# Mutations in a minibinder for a MarR family regulator

The target is a MarR family transcriptional regulator from Actinomycetes.

Target sequence: MHPDIRTRRVYDPPEPSDGTRVLADRVWPRGLTKEAAALDVWCKEAAPSTELRRWYGHAPERRAEFARRYEAELAEPERRQALDRLRELAREGRLTLLTATKDLDLSHVGVLAEALRDGGTGGKPRSRR

Starting binder sequence: SKVQRQRAEYLRELKAYLKALEGNKDKMLINTVKRNIKFLEDPKLTEDETKSVLGLRKRIRREVKAAQ

Computed backbone of the complex, before any changes:
Amino acid sequence: MHPDIRTRRVYDPPEPSDGTRVLADRVWPRGLTKEAAALDVWCKEAAPSTELRRWYGHAPERRAEFARRYEAELAEPERRQALDRLRELAREGRLTLLTATKDLDLSHVGVLAEALRDGGTGGKPRSRR
Amino acid sequence: SKVQRQRAEYLRELKAYLKALEGNKDKMLINTVKRNIKFLEDPKLTEDETKSVLGLRKRIRREVKAAQ
Repeated sequence: MHPDIRTRRVYDPPEPSDGTRVLADRVWPRGLTKEAAALDVWCKEAAPSTELRRWYGHAPERRAEFARRYEAELAEPERRQALDRLRELAREGRLTLLTATKDLDLSHVGVLAEALRDGGTGGKPRSRR
Repeated sequence: SKVQRQRAEYLRELKAYLKALEGNKDKMLINTVKRNIKFLEDPKLTEDETKSVLGLRKRIRREVKAAQ
């Protein structure tokens, strides 16, 4: 089954279609109450390391290298439990990954979403459905 | 319809969960339950949106049980 994983800004209003709402940032979003964030899970363990985030700074020219380094971090054993939890949630319904990052195209949540789709298959091709 | 029957059943479950969680320290779970009640009570909720909210039913039941 192909998991339904979406990405949104945490500052956008919650939608009934969001499914399980997961904040994938290490630091709490500035100016946002817990009620307004409407999270089901705050998963800091899935976020990039502080060092990697600072180095990246969301510079477009660093995006490809950021993706490679972040994928390597996500493969580390200490991240496995967090990723397995997120994969379990994604099997149960839509999972929406949230970030405070302004530009979703430059954010880590796209890389995280892809890692969640790939890691459960053991190398098998994903369904195009 | 089956979807509307499930909606009514789940809304009743969520309200019971909210009462059972009164005073519970897991504020995130309480807020999730409240939010889903609010969605299901909205007369503008579409059938597709209802199915999306119903998709959380198993997870929420499991989490409420674990919190007690």

All structures and outcomes described here are computed predictions, and none rests on a measurement.

Trial 1. The starting binder is the first reference. V53F enlarges its Val53, which lies in helix 3 and rests against the target's Pro16. Predicted binding of the variant is severely impaired. No reliable arrangement of the two proteins emerges, possibly because a phenyl ring is too bulky for the space that valine occupies.

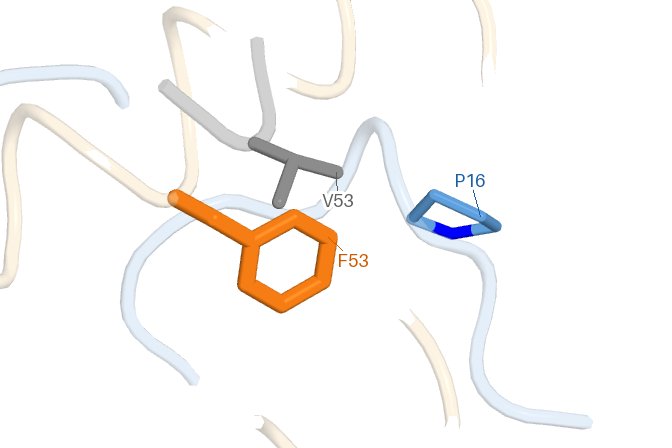
V53F beside the target's Pro16, with the old side chain in gray, the new one in orange and the target in blue. Throughout, dashed lines are the polar contacts of just the one model drawn; the text follows the consensus of the predictions, so the two can differ.

Trial 2. N31H replaces Asn31 in the binder's helix 2, a residue that only grazes the target's Glu35. The predicted consequence for complex formation is a loss. Histidine finds no lasting partner, and the binder's Arg59 stops packing against the target's Asp40. The ring may disturb the fit while adding nothing of its own.

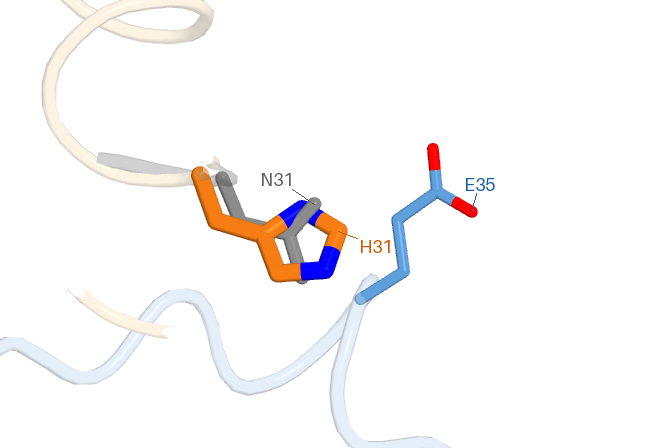
N31H with the target's Glu35.

Trial 3. S52T adds a methyl group to Ser52 in the binder's helix 3, which touches the target's Ser17. Carrying S52T, the modelled complex appears more stable than the reference. Threonine keeps that contact and also reaches the target's Arg94, so the added carbon probably fills a small gap. This variant becomes the reference.

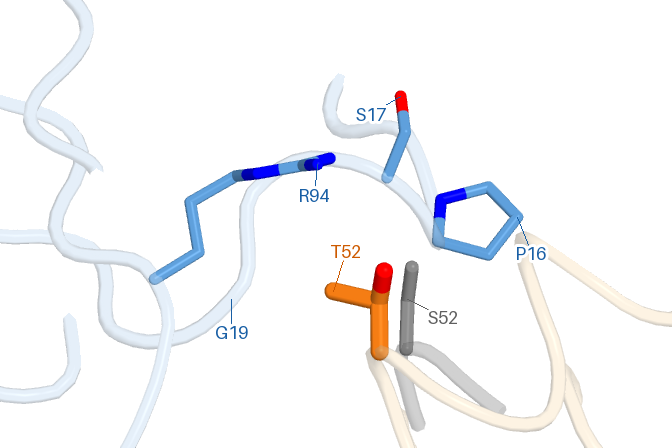
S52T among the target's Pro16, Ser17, Gly19 and Arg94.

Trial 4. R35V+L45A shortens two binder residues. Arg35, in helix 2, forms a salt bridge with the target's Asp40, lies against its Ala38 and hydrogen-bonds to that alanine's backbone. Leu45, in a loop, touches the target's Pro16. Following these mutations, the binder is predicted to bind far more weakly. Its placement becomes uncertain, plausibly because a polar anchor and a hydrophobic contact disappear together.

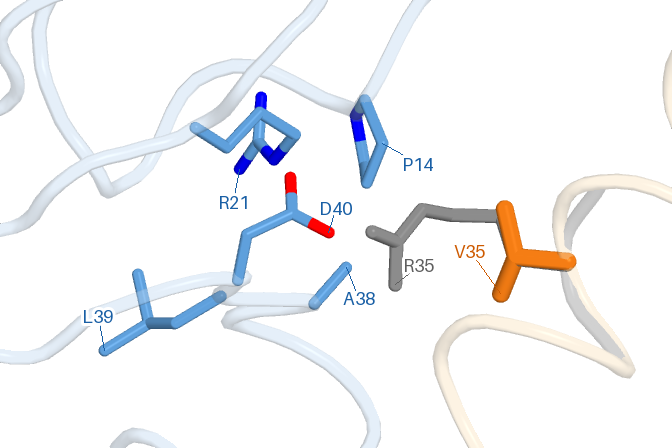
R35V overlaid on the reference pose, near the target's Arg21, Ala38, Leu39 and Asp40.

Trial 5. E49F puts an aromatic ring in place of Glu49, which meets the target's Pro16 from the binder's helix 3. In comparison to the reference, the variant shows a large loss of predicted affinity. There is no dependable model of its contacts. Aromatic rings often pair well with proline, but this position may lack the room or favor a polar group.

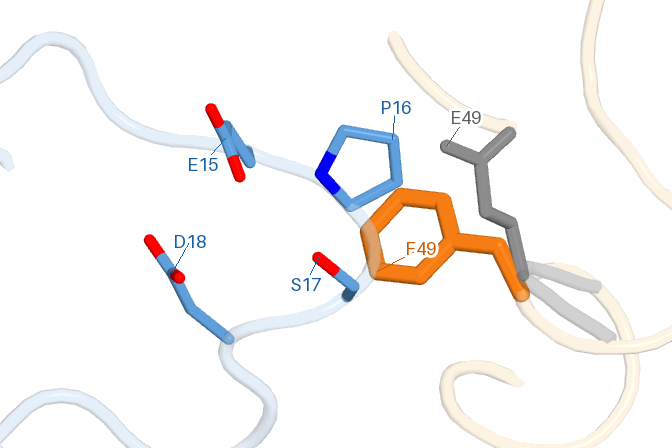
E49F overlaid on the reference pose, with the target's Glu15, Pro16, Ser17 and Asp18.

Trial 6. F39R+L56V alters the binder's Phe39, in helix 2, and Leu56, in helix 3. The first covers the target's Glu15 and Pro16, the second its Gly19 and Thr20. In terms of predicted binding, the variant is greatly impaired. Of those target residues, arginine keeps only Pro16 and valine only Gly19, while the binder's Val53 also loses Pro16. Thinner packing is a likely cause, though the two effects cannot be separated.

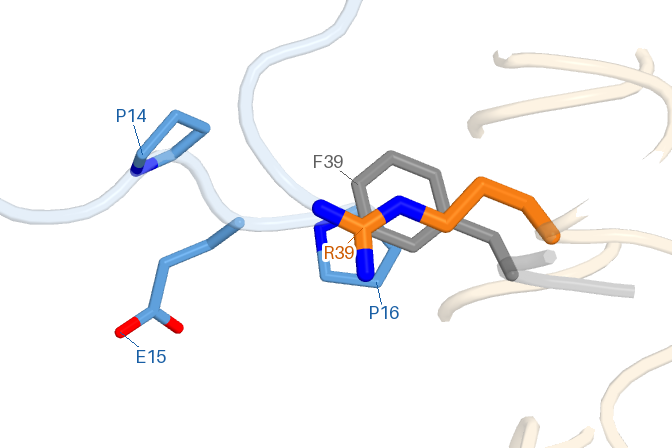
F39R beside the target's Pro14, Glu15 and Pro16.

Trial 7. N31K places a positive charge at the binder's Asn31, which has no stable target contact in the present reference. The computed effect on complex formation is a large loss. Lysine merely brushes the target's Glu35, and the binder's Arg62 now sits near the target's similarly charged Arg85. Repulsion there may contribute, but the contacts do not account for so large a drop.

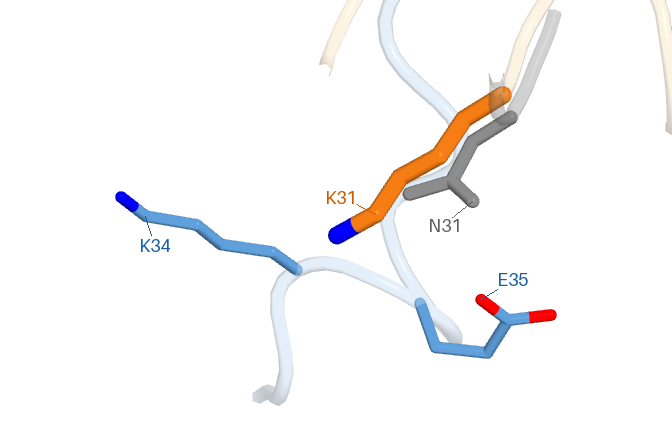
N31K with the target's Lys34 and Glu35.

Trial 8. E49D+R62P changes two residues in the binder's helix 3: Glu49, which touches the target's Pro16, and Arg62, which forms a salt bridge with the target's Glu92. With this pair, the modelled complex appears much less stable than the reference. Aspartate touches the target's Pro16 and Ser17, whereas proline makes no lasting contact. Proline removes the bridge and, lacking an amide hydrogen, may distort the helix, although the shorter acid could share the blame.

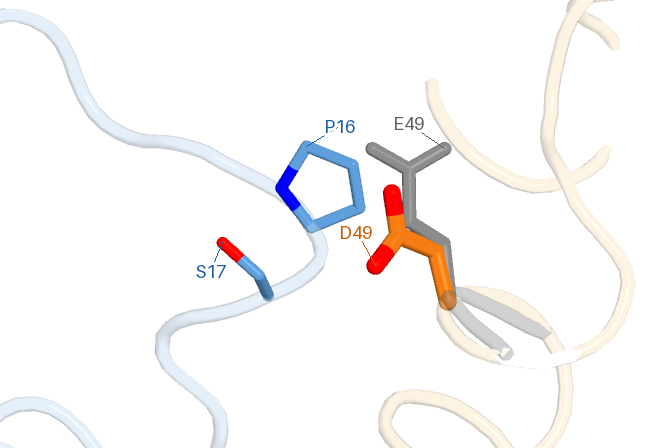
E49D next to the target's Pro16 and Ser17.

Trial 9. F39R+R62E removes the binder's Phe39 ring from the target's Glu15 and Pro16, and reverses the charge of the binder's Arg62, the partner of the target's Glu92. After these mutations, binding is expected to be far weaker. The binder cannot be placed with any certainty. Setting one acid opposite another, while also giving up aromatic packing, may loosen two parts of the interface at once.

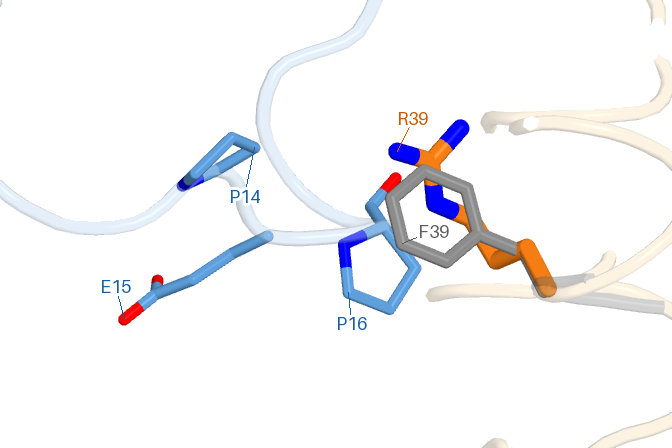
F39R overlaid on the reference pose, with the target's Pro14, Glu15 and Pro16.

Trial 10. E22A trims the binder's Glu22, a loop residue with no persistent target contact. Relative to the reference, predicted affinity shows essentially no change. Alanine does not engage the target either, which suggests that this side chain matters little to recognition. The mutation is not carried forward.

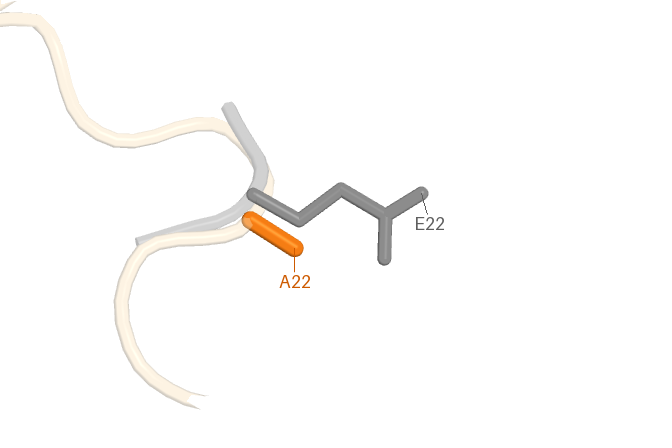
E22A, with no target residue close enough to be drawn.

Trial 11. L45V+V53R changes the binder's Leu45 and Val53, both of which lean on the target's Pro16. Binding of this variant is predicted to be badly impaired. No trustworthy bound arrangement is found. A shorter loop residue might fall short of the proline, and a long, charged arginine probably fits poorly where a small hydrophobic group sits.

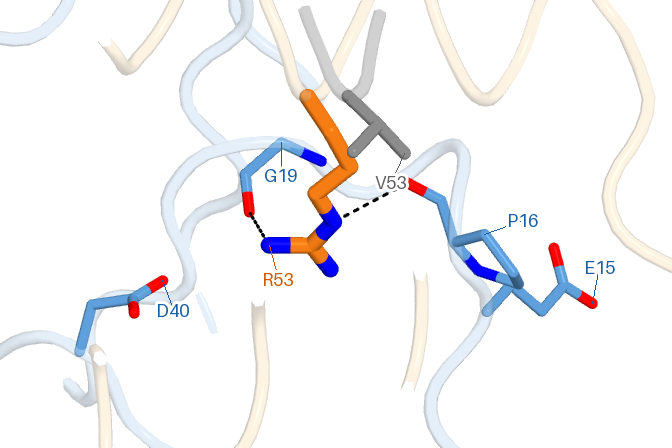
V53R with the target's Glu15, Pro16, Gly19 and Asp40.

Trial 12. V53F returns, now in a binder that carries S52T, again replacing a valine that touches the target's Pro16. For complex formation, the predicted result is a large loss. The ring does reach that proline, but the binder's Phe39 loses its contact with the target's Glu15. Together with trials 1 and 11, this suggests that bulk at position 53 crowds the neighboring packing.

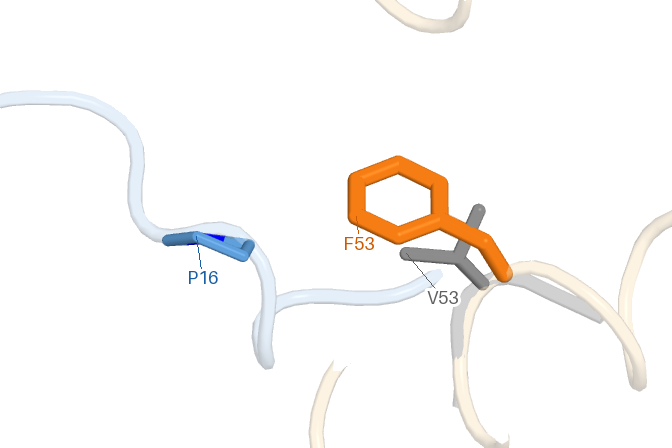
V53F and the target's Pro16.

Trial 13. E49M exchanges the binder's Glu49, beside the target's Pro16, for an uncharged, flexible residue of similar length. With E49M, the computed complex appears less stable than the reference. Methionine touches the same proline, so the contacts leave the decline unexplained. Since phenylalanine also fares poorly here, a polar tip may be useful.

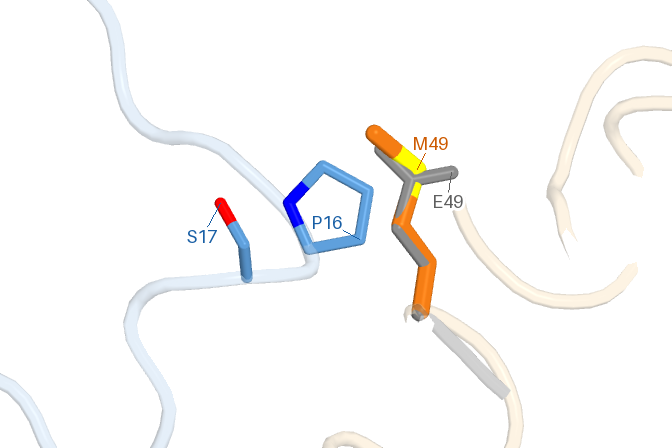
E49M beside the target's Pro16 and Ser17.

Trial 14. Q6E+Y10F modifies Gln6 and Tyr10 in the binder's helix 1, neither of which is in regular contact with the target. Following these mutations, the binder is predicted to bind more strongly. The new residues make no stable target contact either, so the interface offers no explanation. An indirect effect on the binder's fold is possible, and neither mutation can be credited alone. Both join S52T in the reference.

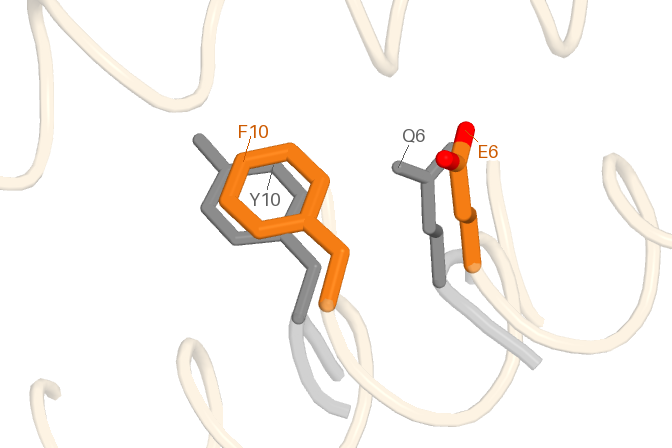
Q6E+Y10F, with no target residue near enough to be shown.

Trial 15. F39N+L45M replaces the binder's Phe39, which now spans the target's Pro14, Glu15 and Pro16, and the binder's Leu45, which shares Pro16. Compared with the reference, the variant shows a loss of predicted affinity. Both new residues touch only the target's Pro16. The small, polar asparagine probably covers this stretch less well than a ring, though methionine may also contribute.

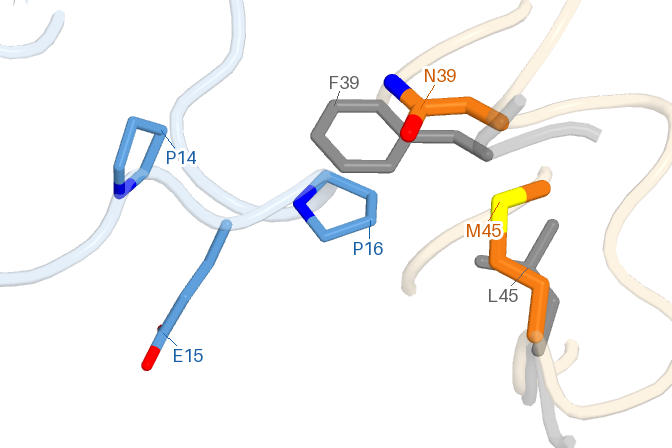
F39N+L45M with the target's Pro14, Glu15 and Pro16.

Trial 16. F39Y+T52V adds a hydroxyl to the binder's Phe39, over the target's Pro14 to Pro16, and swaps a hydroxyl for a methyl at the binder's Thr52, against the target's Ser17 and Arg94. Predicted binding is about unchanged. Tyrosine retains the target's Glu15 and Pro16, and valine keeps both of threonine's partners. Elsewhere, the binder's Lys58 meets the target's Glu92, and the binder's Arg35 is no longer near the target's Arg21. Shape may matter more than hydroxyl groups here, unless opposing effects cancel. The reference stays as it is.

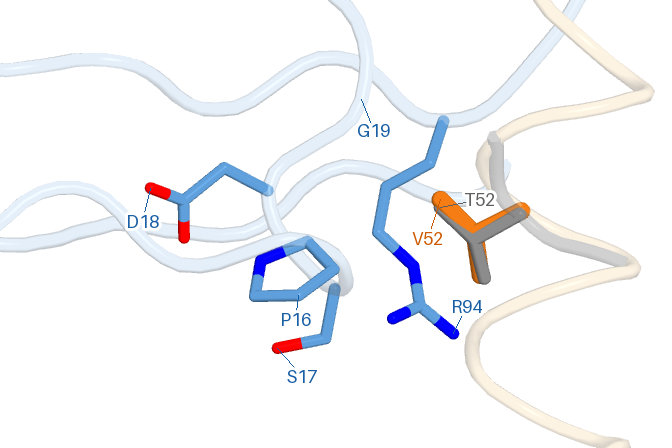
T52V among the target's Pro16, Ser17, Asp18, Gly19 and Arg94.

Trial 17. F39Y+R59M combines the same aromatic exchange with a change at Arg59 in the binder's helix 3. This arginine lies against the target's Thr20, Asp40 and Leu89, with a hydrogen bond to the first and a salt bridge to the second. Carrying both mutations, the modelled complex appears more stable than the reference. Methionine gives up the polar bonds but rests on the target's Asp40 and Leu89, while tyrosine covers its Glu15 and Pro16. The binder's Met28 and Lys58 gain contacts with the target's Val41 and Glu92, respectively, and the binder's Arg62 adds a salt bridge to the target's Glu88. The binder's Arg35 is no longer close to the target's Arg21, and the binder's Val53 leaves Pro16. A nonpolar chain beside leucine may let the helices settle better. Trial 16 hints that F39Y is not enough, but neither mutation is tested alone. Both enter the reference.

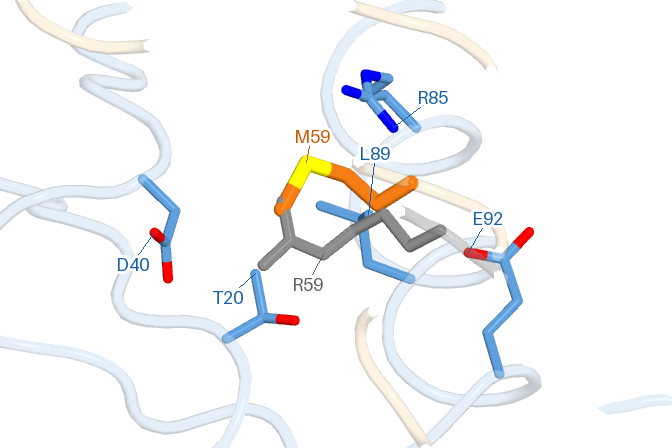
R59M with the target's Thr20, Asp40, Arg85, Leu89 and Glu92.

Trial 18. Y39V+R62G shrinks the binder's Tyr39, which covers the target's Glu15 and Pro16, and the binder's Arg62, which pairs with the target's Glu88 and Glu92 near its Arg85. Against the reference, the variant shows a large loss of computed affinity. Valine reaches only the target's Pro16, and glycine holds no contact. Reduced packing, lost salt bridges and a more flexible helix could all contribute.

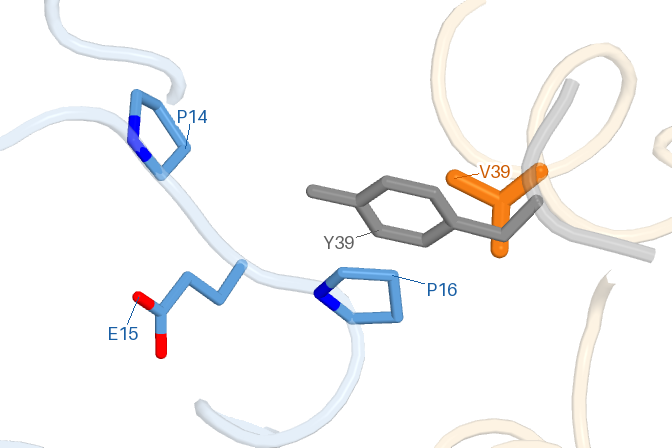
Y39V beside the target's Pro14, Glu15 and Pro16.

The best design overall is that of trial 17. It carries Q6E+Y10F+F39Y+S52T+R59M, ranks far above the starting binder in the predictions, and has a confidently modelled interface.

Final binder sequence: SKVQRERAEFLRELKAYLKALEGNKDKMLINTVKRNIKYLEDPKLTEDETKTVLGLRKMIRREVKAAQ

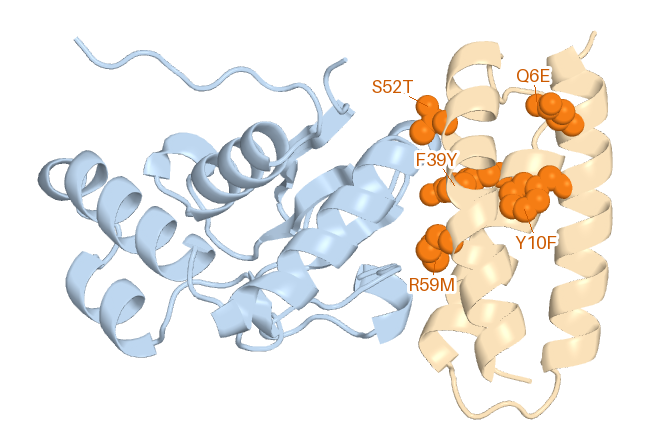
The whole final complex, with the target in pale blue, the binder in pale orange and the side chains that differ from the start as orange spheres.

The predictions favor a binder that surrounds the target's Pro16 and its neighbors with closely fitted side chains. On the binder, this means an aromatic ring at 39, leucine at 45, glutamate at 49 and a small branched residue such as threonine at 52, with Leu56 over the target's Gly19 and Thr20. Position 53 is best left as valine, even though it makes no lasting contact in the final model.

Around the target's Asp40, the favored binder offers a hydrogen bond from Thr32, a salt bridge from Arg35 and packing from Met28 and Met59, the last of which also reaches the target's Leu89. Along that target helix, the charges are largely complementary: the binder's Arg62 pairs with the target's Glu88 and Glu92, and the binder's Glu63 with the target's Arg85.

The predictions disfavor bulk at binder position 53, hydrophobic replacements at 49, and histidine or lysine at 31. They also argue against giving up the ring at 39 or the arginines at 35 and 62, although that evidence comes only from paired mutations.